A binder for this site on an insect (Neoptera) single-stranded DNA-binding protein had to deal with two kinds of chemistry at once. A short helix and its neighboring strands presented charged groups, which are costly to take out of water, right beside hydrophobic side chains, which are favorable to cover. The binder was an antibody Fv. All structures and effects on binding described here were inferred by computation, not observed in experiments.

The target sequence was: MKVSFLFIGLNHVTLLGRVGGDPQKRGSEDHPVVLFTLATHTNHKYSSGEFIQKTDWHKICVFKPKLRDCVYNYLKKGQRILVNGRISYNEFKDAEERNILTTTIIADNIIFFQ

The starting design was: VH: EVQLVESGGGLVQPGGSLRLSCAASEFTIKKFAMSWVRQAPGKGLEWVSVISKSGSTNYADSVKGRFTISRDNSKNTLYLQMNSLRAEDTGVYYCARGLSSLFEYWGQGTLVTVSS VL: DIQMTQSPSSLSASVGDRVTITCQASQDVSDDLNWYQQKPGKAPKLLIFDVSIMFTGVPSRFSASGSGTDFTFTISSLQPEDIATYYCHQDYNLPWTFGQGTRLEIK

Computed backbone of the complex, before any changes:
């Protein structure tokens, strides 16, 4: 096979937040993944003086074997963590043949806080 | 909380045998890879053997054919059967729980002395 | 077998100092490089895995970096409780091997 050089972009996401629920193991024995949600908060104050807090729920996927197993065994709901990773988009069809777009963050590193 | 307690170490003559035990609590050993790691007096760490979740085993070359790793899931206990012991097998033997190949928890070790 | 060589073999430093330990693999170990701490008379503890990922409960003054064959472990501000021997460990290929250790003492 002939290998060609492609320009590789930068895909980097950093999220600091709190874990929404205990991690779940998914996928097959050959292709395991661990999933959890991470909450981040944004505050906005309008010129009117109105104050709004928004919470975003990020879906985090962990594929790296040692990090995946560490997350599954040690990460708990409510824990504050920093996730470094990359954003990924996937489509699949549901039972009604509708295309569902999902957005996930694939974790490369996690920093555990208290 | 997670605890690993080794036992069965002692003084033994060259050519002798010992069976080490590692009792685990607060987790199920079947769900983890389990290893033995040893440390000769005043020396560094040496991996000895591993048993995977599926029961596959691997050994360091220095112990192949002489040592056998096993587990009893009903007793939640890891074993190391050591035969044809040599002076260079002297050291502290640690039981370790693995995230696969990574040693995340260690027992406090049991001393094996092989001496005439 | 993959040989792991640490430098230095021992060092003394004062509380508050920045401490750096290096580890060199005899061949490429990808990101399968880990660091353990062994305090005197105690079993080892996992500190860092996959080059730079901190295990749970590990103080933030510990960090590590590197790739391939050359790896570095750092304590940003040495504390009295950091007296220990530090080991690098590769789990890329069997047999899994450790460096010879670096003994760290407080001056």
């Amino acid at each position: 096979m002939k290998v060609s050089f492609l320009f590789i972009g930068l895909n980097h996401v950093t999220l600091l937040g709190r874990v929404g629920g205990d991690p779940q193991k998914r996928g097959s024995e050959d292709h395991p993944v661990v999933l959890f949600t991470l909450a981040t908060h944004t505050n906005h104050k309008y010129s009117s003086g109105e104050f709004i807090q928004k919470t975003d729920w990020h879906k985090i996927c962990v594929f790296k074997p040692k990090l995946r197993d560490c997350v599954y065994n040690y990460l708990k709901k409510g824990q504050r963590i920093l996730v470094n990773g990359r954003i990924s988009y996937n489509e699949f069809k549901d039972a009604e043949e509708r295309n569902i777009l999902t957005t996930t963050i694939i974790a490369d590193n996690i920093i555990f806080f208290q | 909380e997670v605890q690993l307690v080794e036992s069965g170490g002692g003084l033994v003559q060259p050519g002798g045998s010992l069976r080490l035990s590692c009792a685990a609590s607060e987790f199920t050993i079947k769900k983890f890879a389990m290893s033995w790691v040893r440390q000769a007096p005043g020396k560094g760490l040496e991996w000895v053997s591993v048993i995977s979740k599926s029961g596959s085993t691997n050994y360091a070359d220095s112990v192949k054919g002489r040592f056998t790793i096993s587990r009893d899931n009903s007793k939640n206990t890891l074993y190391l059967q050591m035969n044809s012991l040599r002076a260079e097998d002297t050291g502290v033997y640690y039981c370790a729980r693995g995230l696969s190949s990574l040693f995340e928890y260690w027992g406090q070790g049991t001393l094996v002395t092989v001496s005439s | 077998d993959i040989q792991m060589t640490q430098s230095p073999s021992s060092l003394s430093a004062s509380v508050g100092d920045r401490v750096t330990i290096t580890c060199q693999a005899s061949q490429d170990v990808s990101d399968d490089l880990n660091w353990y701490q062994q305090k005197p008379g105690k079993a080892p503890k996992l500190l860092i895995f996959d080059v730079s990922i901190m295990f749970t409960g590990v103080p933030s003054r510990f960090s590590a970096s590197g790739s391939g064959t050359d790896f570095t472990f750092t304590i940003s501000s040495l504390q009295p409780e950091d007296i220990a021997t530090y080991y690098c460990h590769q789990d890329y290929n069997l047999p899994w091997t450790f460096g010879q250790g670096t003994r760290l003492e407080i001056k």

Numbering runs sequentially along each chain rather than by an antibody scheme. H: and L: mark the binder's heavy and light chains, and residues without a prefix belong to the target.

In the starting model, L:D32, L:D50 and L:D91 formed salt bridges with K66 on the helix, while L:F49 and L:F55 covered its hydrophobic face, made of L67, C70 and Y74. CDR-H3 also lay against the helix, and CDR-L2 reached N109 and F112 on an adjacent strand. Each variant was built on, and compared with, the best design so far, called the working design.

H:Y105W, in CDR-H3, was predicted to be helpful and entered the working design. The tyrosine had rested against Y74, whereas the larger tryptophan made no lasting contact with the target. The contacts therefore did not explain the gain.

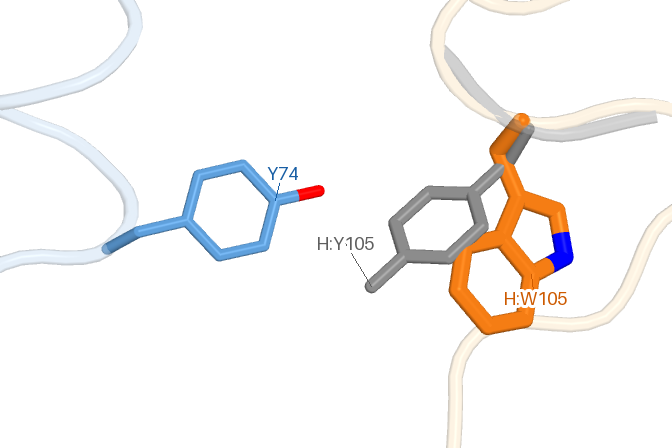
H:Y105W near Y74, with the old side chain in gray, the new one in orange and target residues in blue. These views use one predicted model apiece and draw its polar contacts as dashes; the text goes by what most predictions agree on, which may be fewer bonds.

H:F32Y + L:I53V was a poorer predicted binder. In CDR-H1, the tyrosine only grazed N73, where phenylalanine had packed. In CDR-L2, valine, one carbon shorter than isoleucine, kept N109 but no longer reached L67. H:W105 gained a hydrogen bond to Y74, and H:S100 lost one to D69. Either replacement could have been responsible.

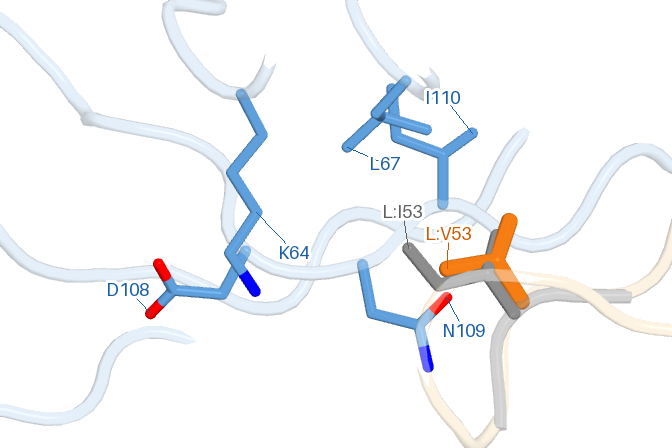
L:I53V with K64, L67, D108, N109 and I110.

H:F32M + L:F49L came out far behind in the prediction. Methionine did not hold the N73 contact. The framework residue L:F49 had spanned K66, L67 and C70, but leucine touched only K66. Both new side chains were still hydrophobic, suggesting that the breadth of a ring mattered at one or both positions.

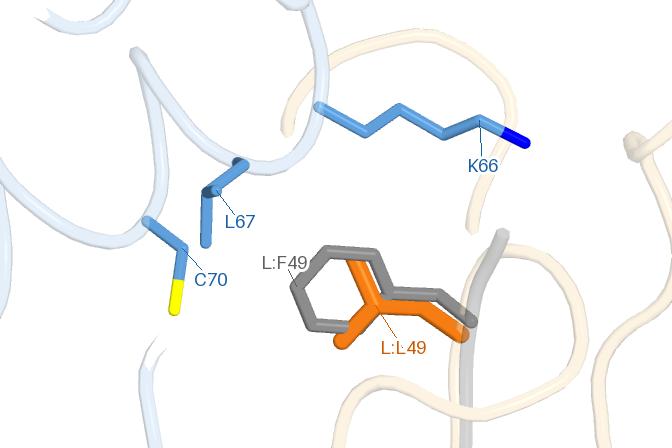
L:F49L with K66, L67 and C70.

L:F49Y + L:T56A was expected to hurt badly. Tyrosine retained all three of the phenylalanine's partners. Alanine, in CDR-L2, kept F112 but gave up Y74, and L:D91 stopped packing against K66. The cost may have come from the smaller side chain, from placing a hydroxyl near a hydrophobic patch, or from both.

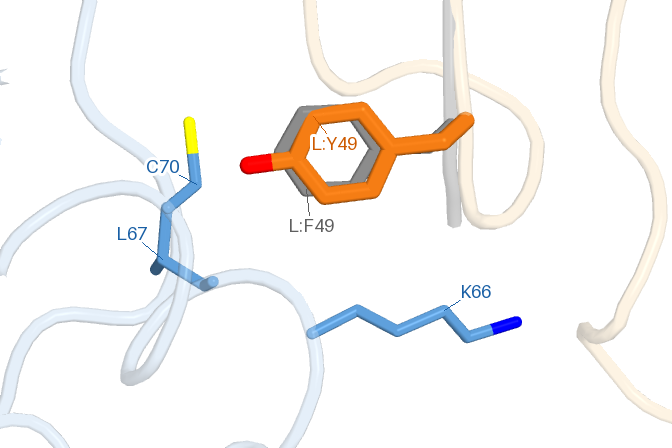
L:F49Y with K66, L67 and C70.

With L:T56R, predicted binding was essentially unchanged, and the working design kept threonine. Arginine packed against Y74 but lost F112. Its long side chain can lie along an aromatic ring, which may have made up for the missing contact.

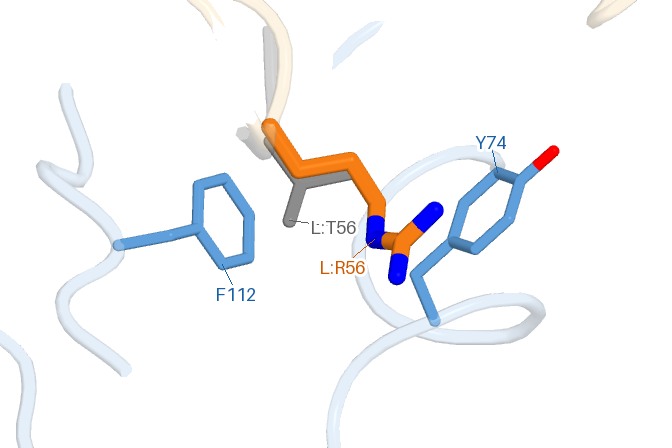
L:T56R with Y74 and F112.

H:F32L + L:I53L was a much poorer predicted binder. The original residues had touched N73, L67 and N109, but the variant could not be placed reliably on the target. Leucine lacks phenylalanine's flat ring and branches farther from the backbone than isoleucine, so either change of shape may have spoiled the fit.

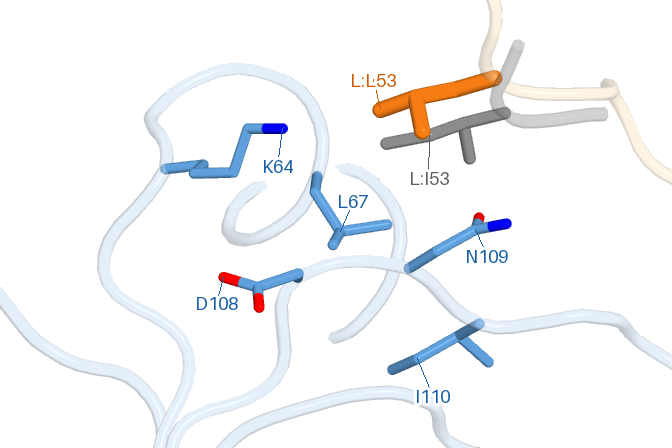
L:I53L with K64, L67, D108, N109 and I110.

L:F55L, in CDR-L2, was predicted to be very harmful. Phenylalanine had covered C70 and Y74, and with leucine the model settled on no dependable binding arrangement. As a lone replacement, this suggested that hydrophobicity was not enough here and that the ring's size or flatness was needed.

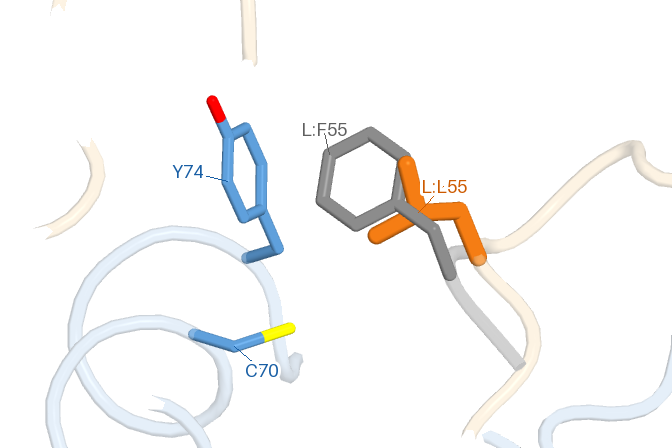
L:F55L with C70 and Y74.

L:S52L + L:F55L also fell far behind in the prediction. The serine in CDR-L2 had only brushed N109, and the docking was again uncertain. Leucine there did not make up for losing the ring over C70 and Y74, although its own effect could not be separated.

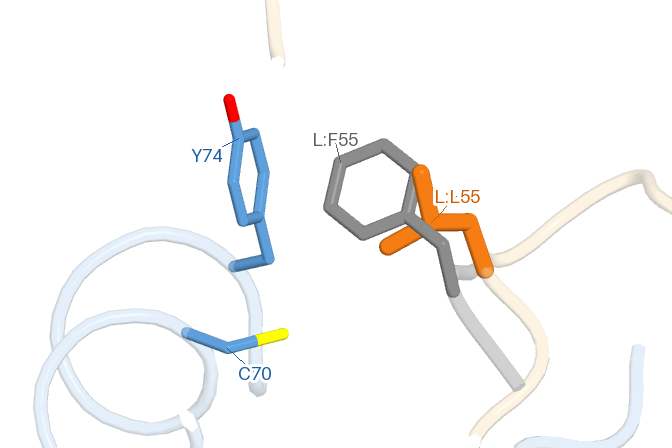
L:F55L, from the paired variant, with C70 and Y74.

H:L102Q sharply reduced predicted binding. This CDR-H3 leucine had packed against K66, and glutamine left the complex without a trustworthy model. Lysine carries its charge at the end of a hydrocarbon stem, and a polar amide was probably a poor cover for that stem.

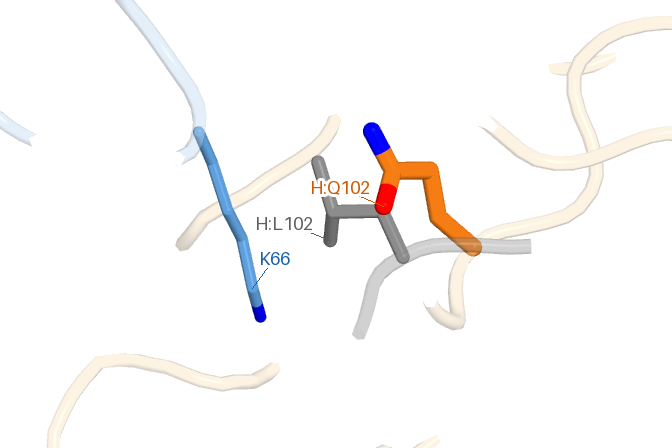
H:L102Q with K66.

L:T56D was expected to hurt a great deal. Threonine's packing against Y74 and F112 gave way to glancing contacts with those residues and Q79. Since arginine had been tolerated, the likely problem was a short, negatively charged side chain beside two aromatic rings.

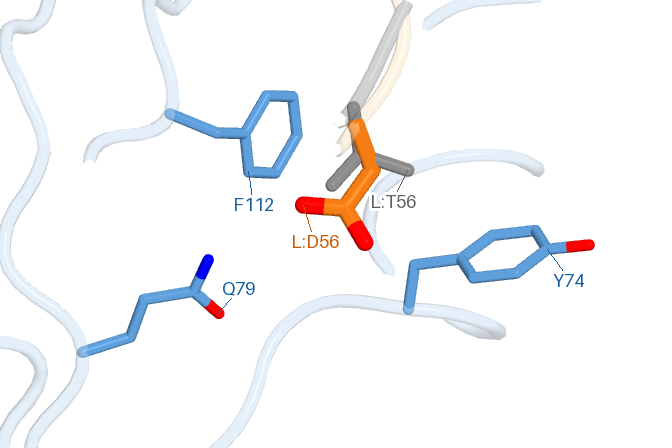
L:T56D with Y74, Q79 and F112.

For H:S101G + L:D91E, predicted binding was greatly reduced. The CDR-H3 serine had made only faint contact with K66, while the CDR-L3 aspartate had packed against it and formed a salt bridge. The variant's position on the target was unresolved. Glutamate preserved the charge but may have overshot, or glycine may have loosened the loop.

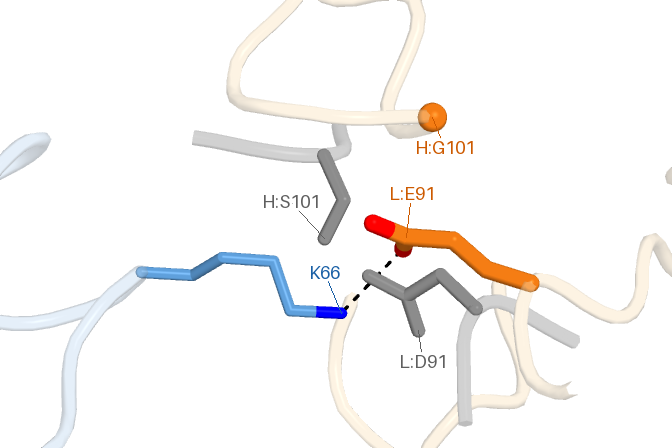
L:D91E and H:S101G with K66.

L:I53N was predicted to be strongly harmful. Asparagine still packed against N109 and added hydrogen bonds to it and to the backbone of I110, while H:W105 gained one to Y74. The contact with L67, however, disappeared. Polar groups already bond to water when unbound, so the new bonds probably repaid little of the lost hydrophobic packing.

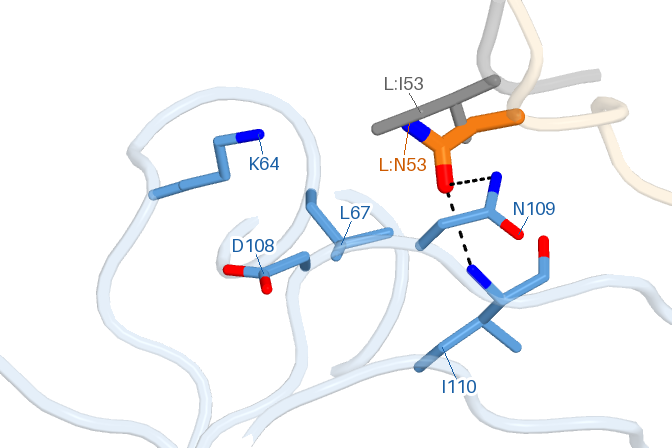
L:I53N with K64, L67, D108, N109 and I110.

H:L99K + H:S100N, both in CDR-H3, was a far poorer predicted binder. Leucine had lain across D69, C70 and N73, and serine had hydrogen-bonded to D69. No convincing complex emerged for the variant. Burying a lysine against the helix was a plausible cost, even with acidic D69 nearby, but the pair did not isolate it.

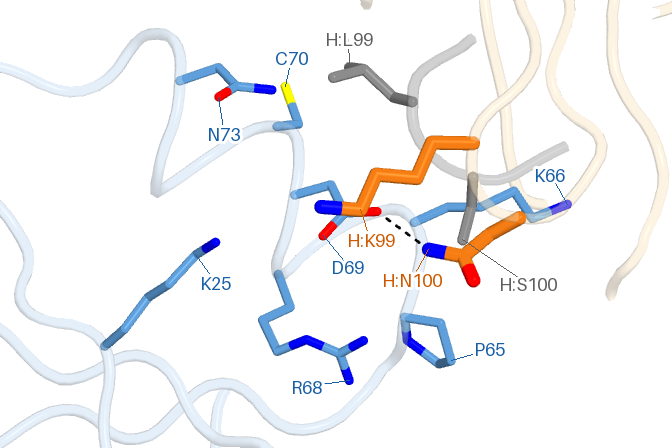
H:L99K and H:S100N with K25, P65, K66, R68, D69, C70 and N73.

H:E104D, in CDR-H3, came out ahead in the prediction and joined H:Y105W in the working design. Like glutamate, aspartate packed against Y74 and hydrogen-bonded to it, while H:S100 lost a hydrogen bond to D69. The contacts showed no obvious gain, though a shorter acid may have given up less flexibility in making the same bond.

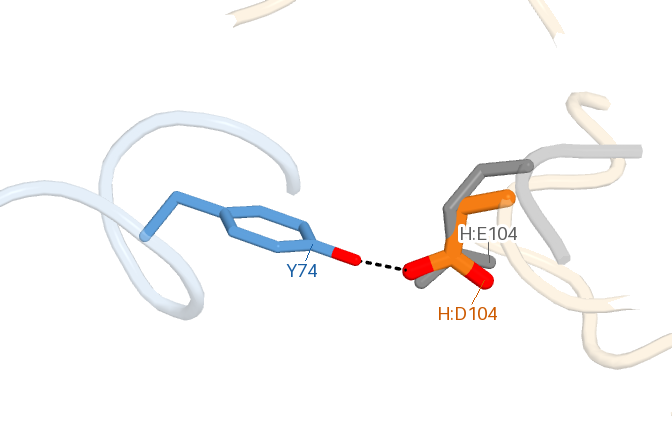
H:E104D with Y74.

L:N34E, in CDR-L1, was predicted to be harmless but no better, and was not kept. Asparagine had hardly touched K66, whereas glutamate formed a salt bridge with it. With the lysine already served by aspartates, another acid probably earned only about what it cost to remove from water.

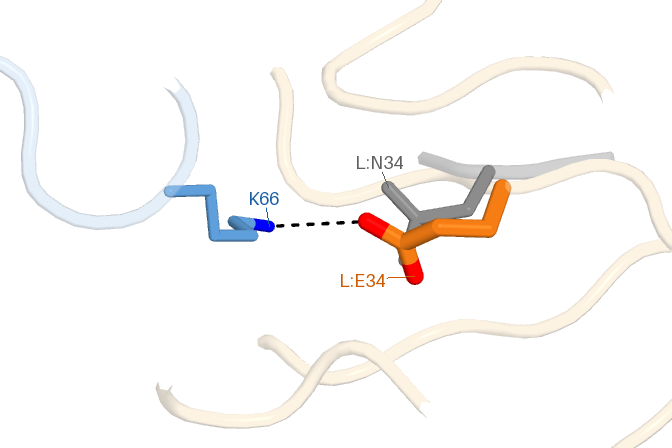
L:N34E with K66.

H:F32Y + L:F55E was expected to hurt severely. The two phenylalanines had contacted N73, C70 and Y74, and the variant had no reliable placement. A carboxylate would be a poor substitute for a ring over C70 and Y74, consistent with the L:F55L result, though the tyrosine may have contributed.

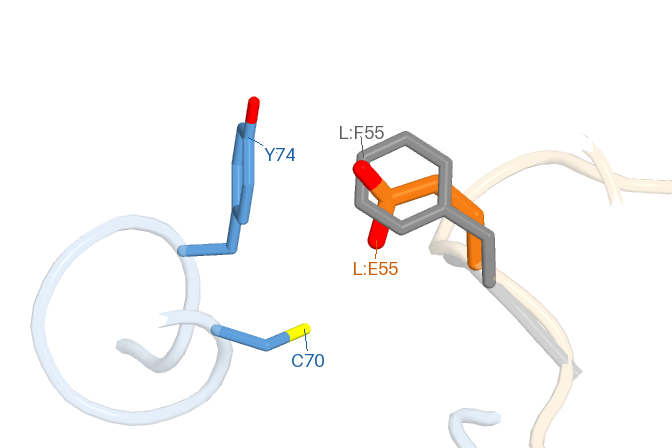
L:F55E with C70 and Y74.

L:I53H reduced predicted binding. Histidine kept both L67 and N109 and added hydrogen bonds to N109 and the backbone of D108. Keeping L67 may explain why the loss was milder than with asparagine. Taken together, the replacements here suggested that isoleucine's particular nonpolar shape was worth more than extra polar contacts.

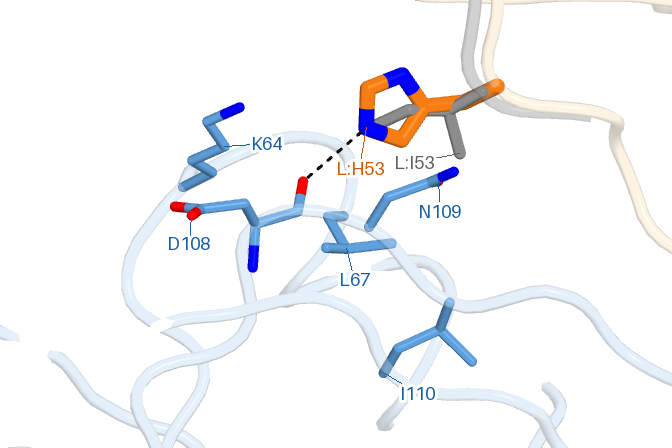
L:I53H with K64, L67, D108, N109 and I110.

H:A33K + H:S100N was a better predicted binder and became the working design. Neither alanine nor lysine at the CDR-H1 position made steady contact with the target. Asparagine kept serine's backbone hydrogen bond to D69, added another to that residue, and packed against P65, K66 and D69. H:D104 lost its packing against Y74 but kept the hydrogen bond. The new contacts pointed toward asparagine, although an indirect effect of lysine could not be excluded. They also made H:L99K the likelier source of the earlier loss with H:S100N.

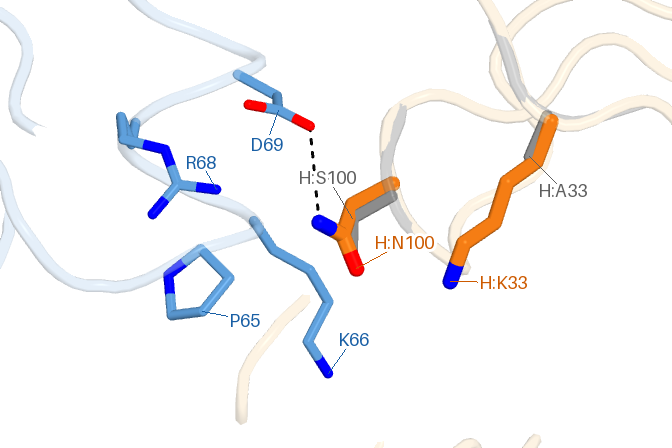
H:S100N and H:A33K, with P65, K66, R68 and D69 drawn from the target.

The best design overall was thus H:A33K + H:S100N + H:E104D + H:Y105W, with the light chain unchanged. It came out far ahead of the start in the prediction, and its interface was modelled with confidence, although H:K53 sat near the like-charged K25.

Its sequence was: VH: EVQLVESGGGLVQPGGSLRLSCAASEFTIKKFKMSWVRQAPGKGLEWVSVISKSGSTNYADSVKGRFTISRDNSKNTLYLQMNSLRAEDTGVYYCARGLNSLFDWWGQGTLVTVSS VL: DIQMTQSPSSLSASVGDRVTITCQASQDVSDDLNWYQQKPGKAPKLLIFDVSIMFTGVPSRFSASGSGTDFTFTISSLQPEDIATYYCHQDYNLPWTFGQGTRLEIK

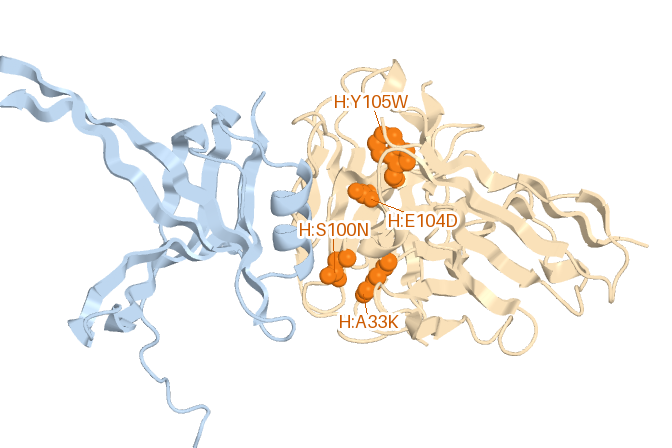
The whole final complex, with the target in pale blue, the binder in pale orange and side chains that differ from the start as orange spheres.

The predictions favored a binder that met K66 with the aspartates L:D32, L:D50 and L:D91 and flanked it with nonpolar H:L102. They favored phenylalanines at L:49 and L:55 across L67, C70 and Y74, and isoleucine at L:53 between L67 and N109, while L:56 accepted threonine or arginine. On the heavy chain, they favored a short acid at H:104 bonding to Y74 and tryptophan at H:105. Evidence from paired replacements only also supported asparagine at H:100 beside D69, accompanied by H:K33, and retaining H:F32 and H:L99 against the helix.

The changes to avoid, by the same predictions, were trading rings for smaller side chains, putting acids against the aromatic patch, and exchanging nonpolar side chains for polar ones, even when these made new hydrogen bonds. A further salt bridge to K66 brought no predicted benefit.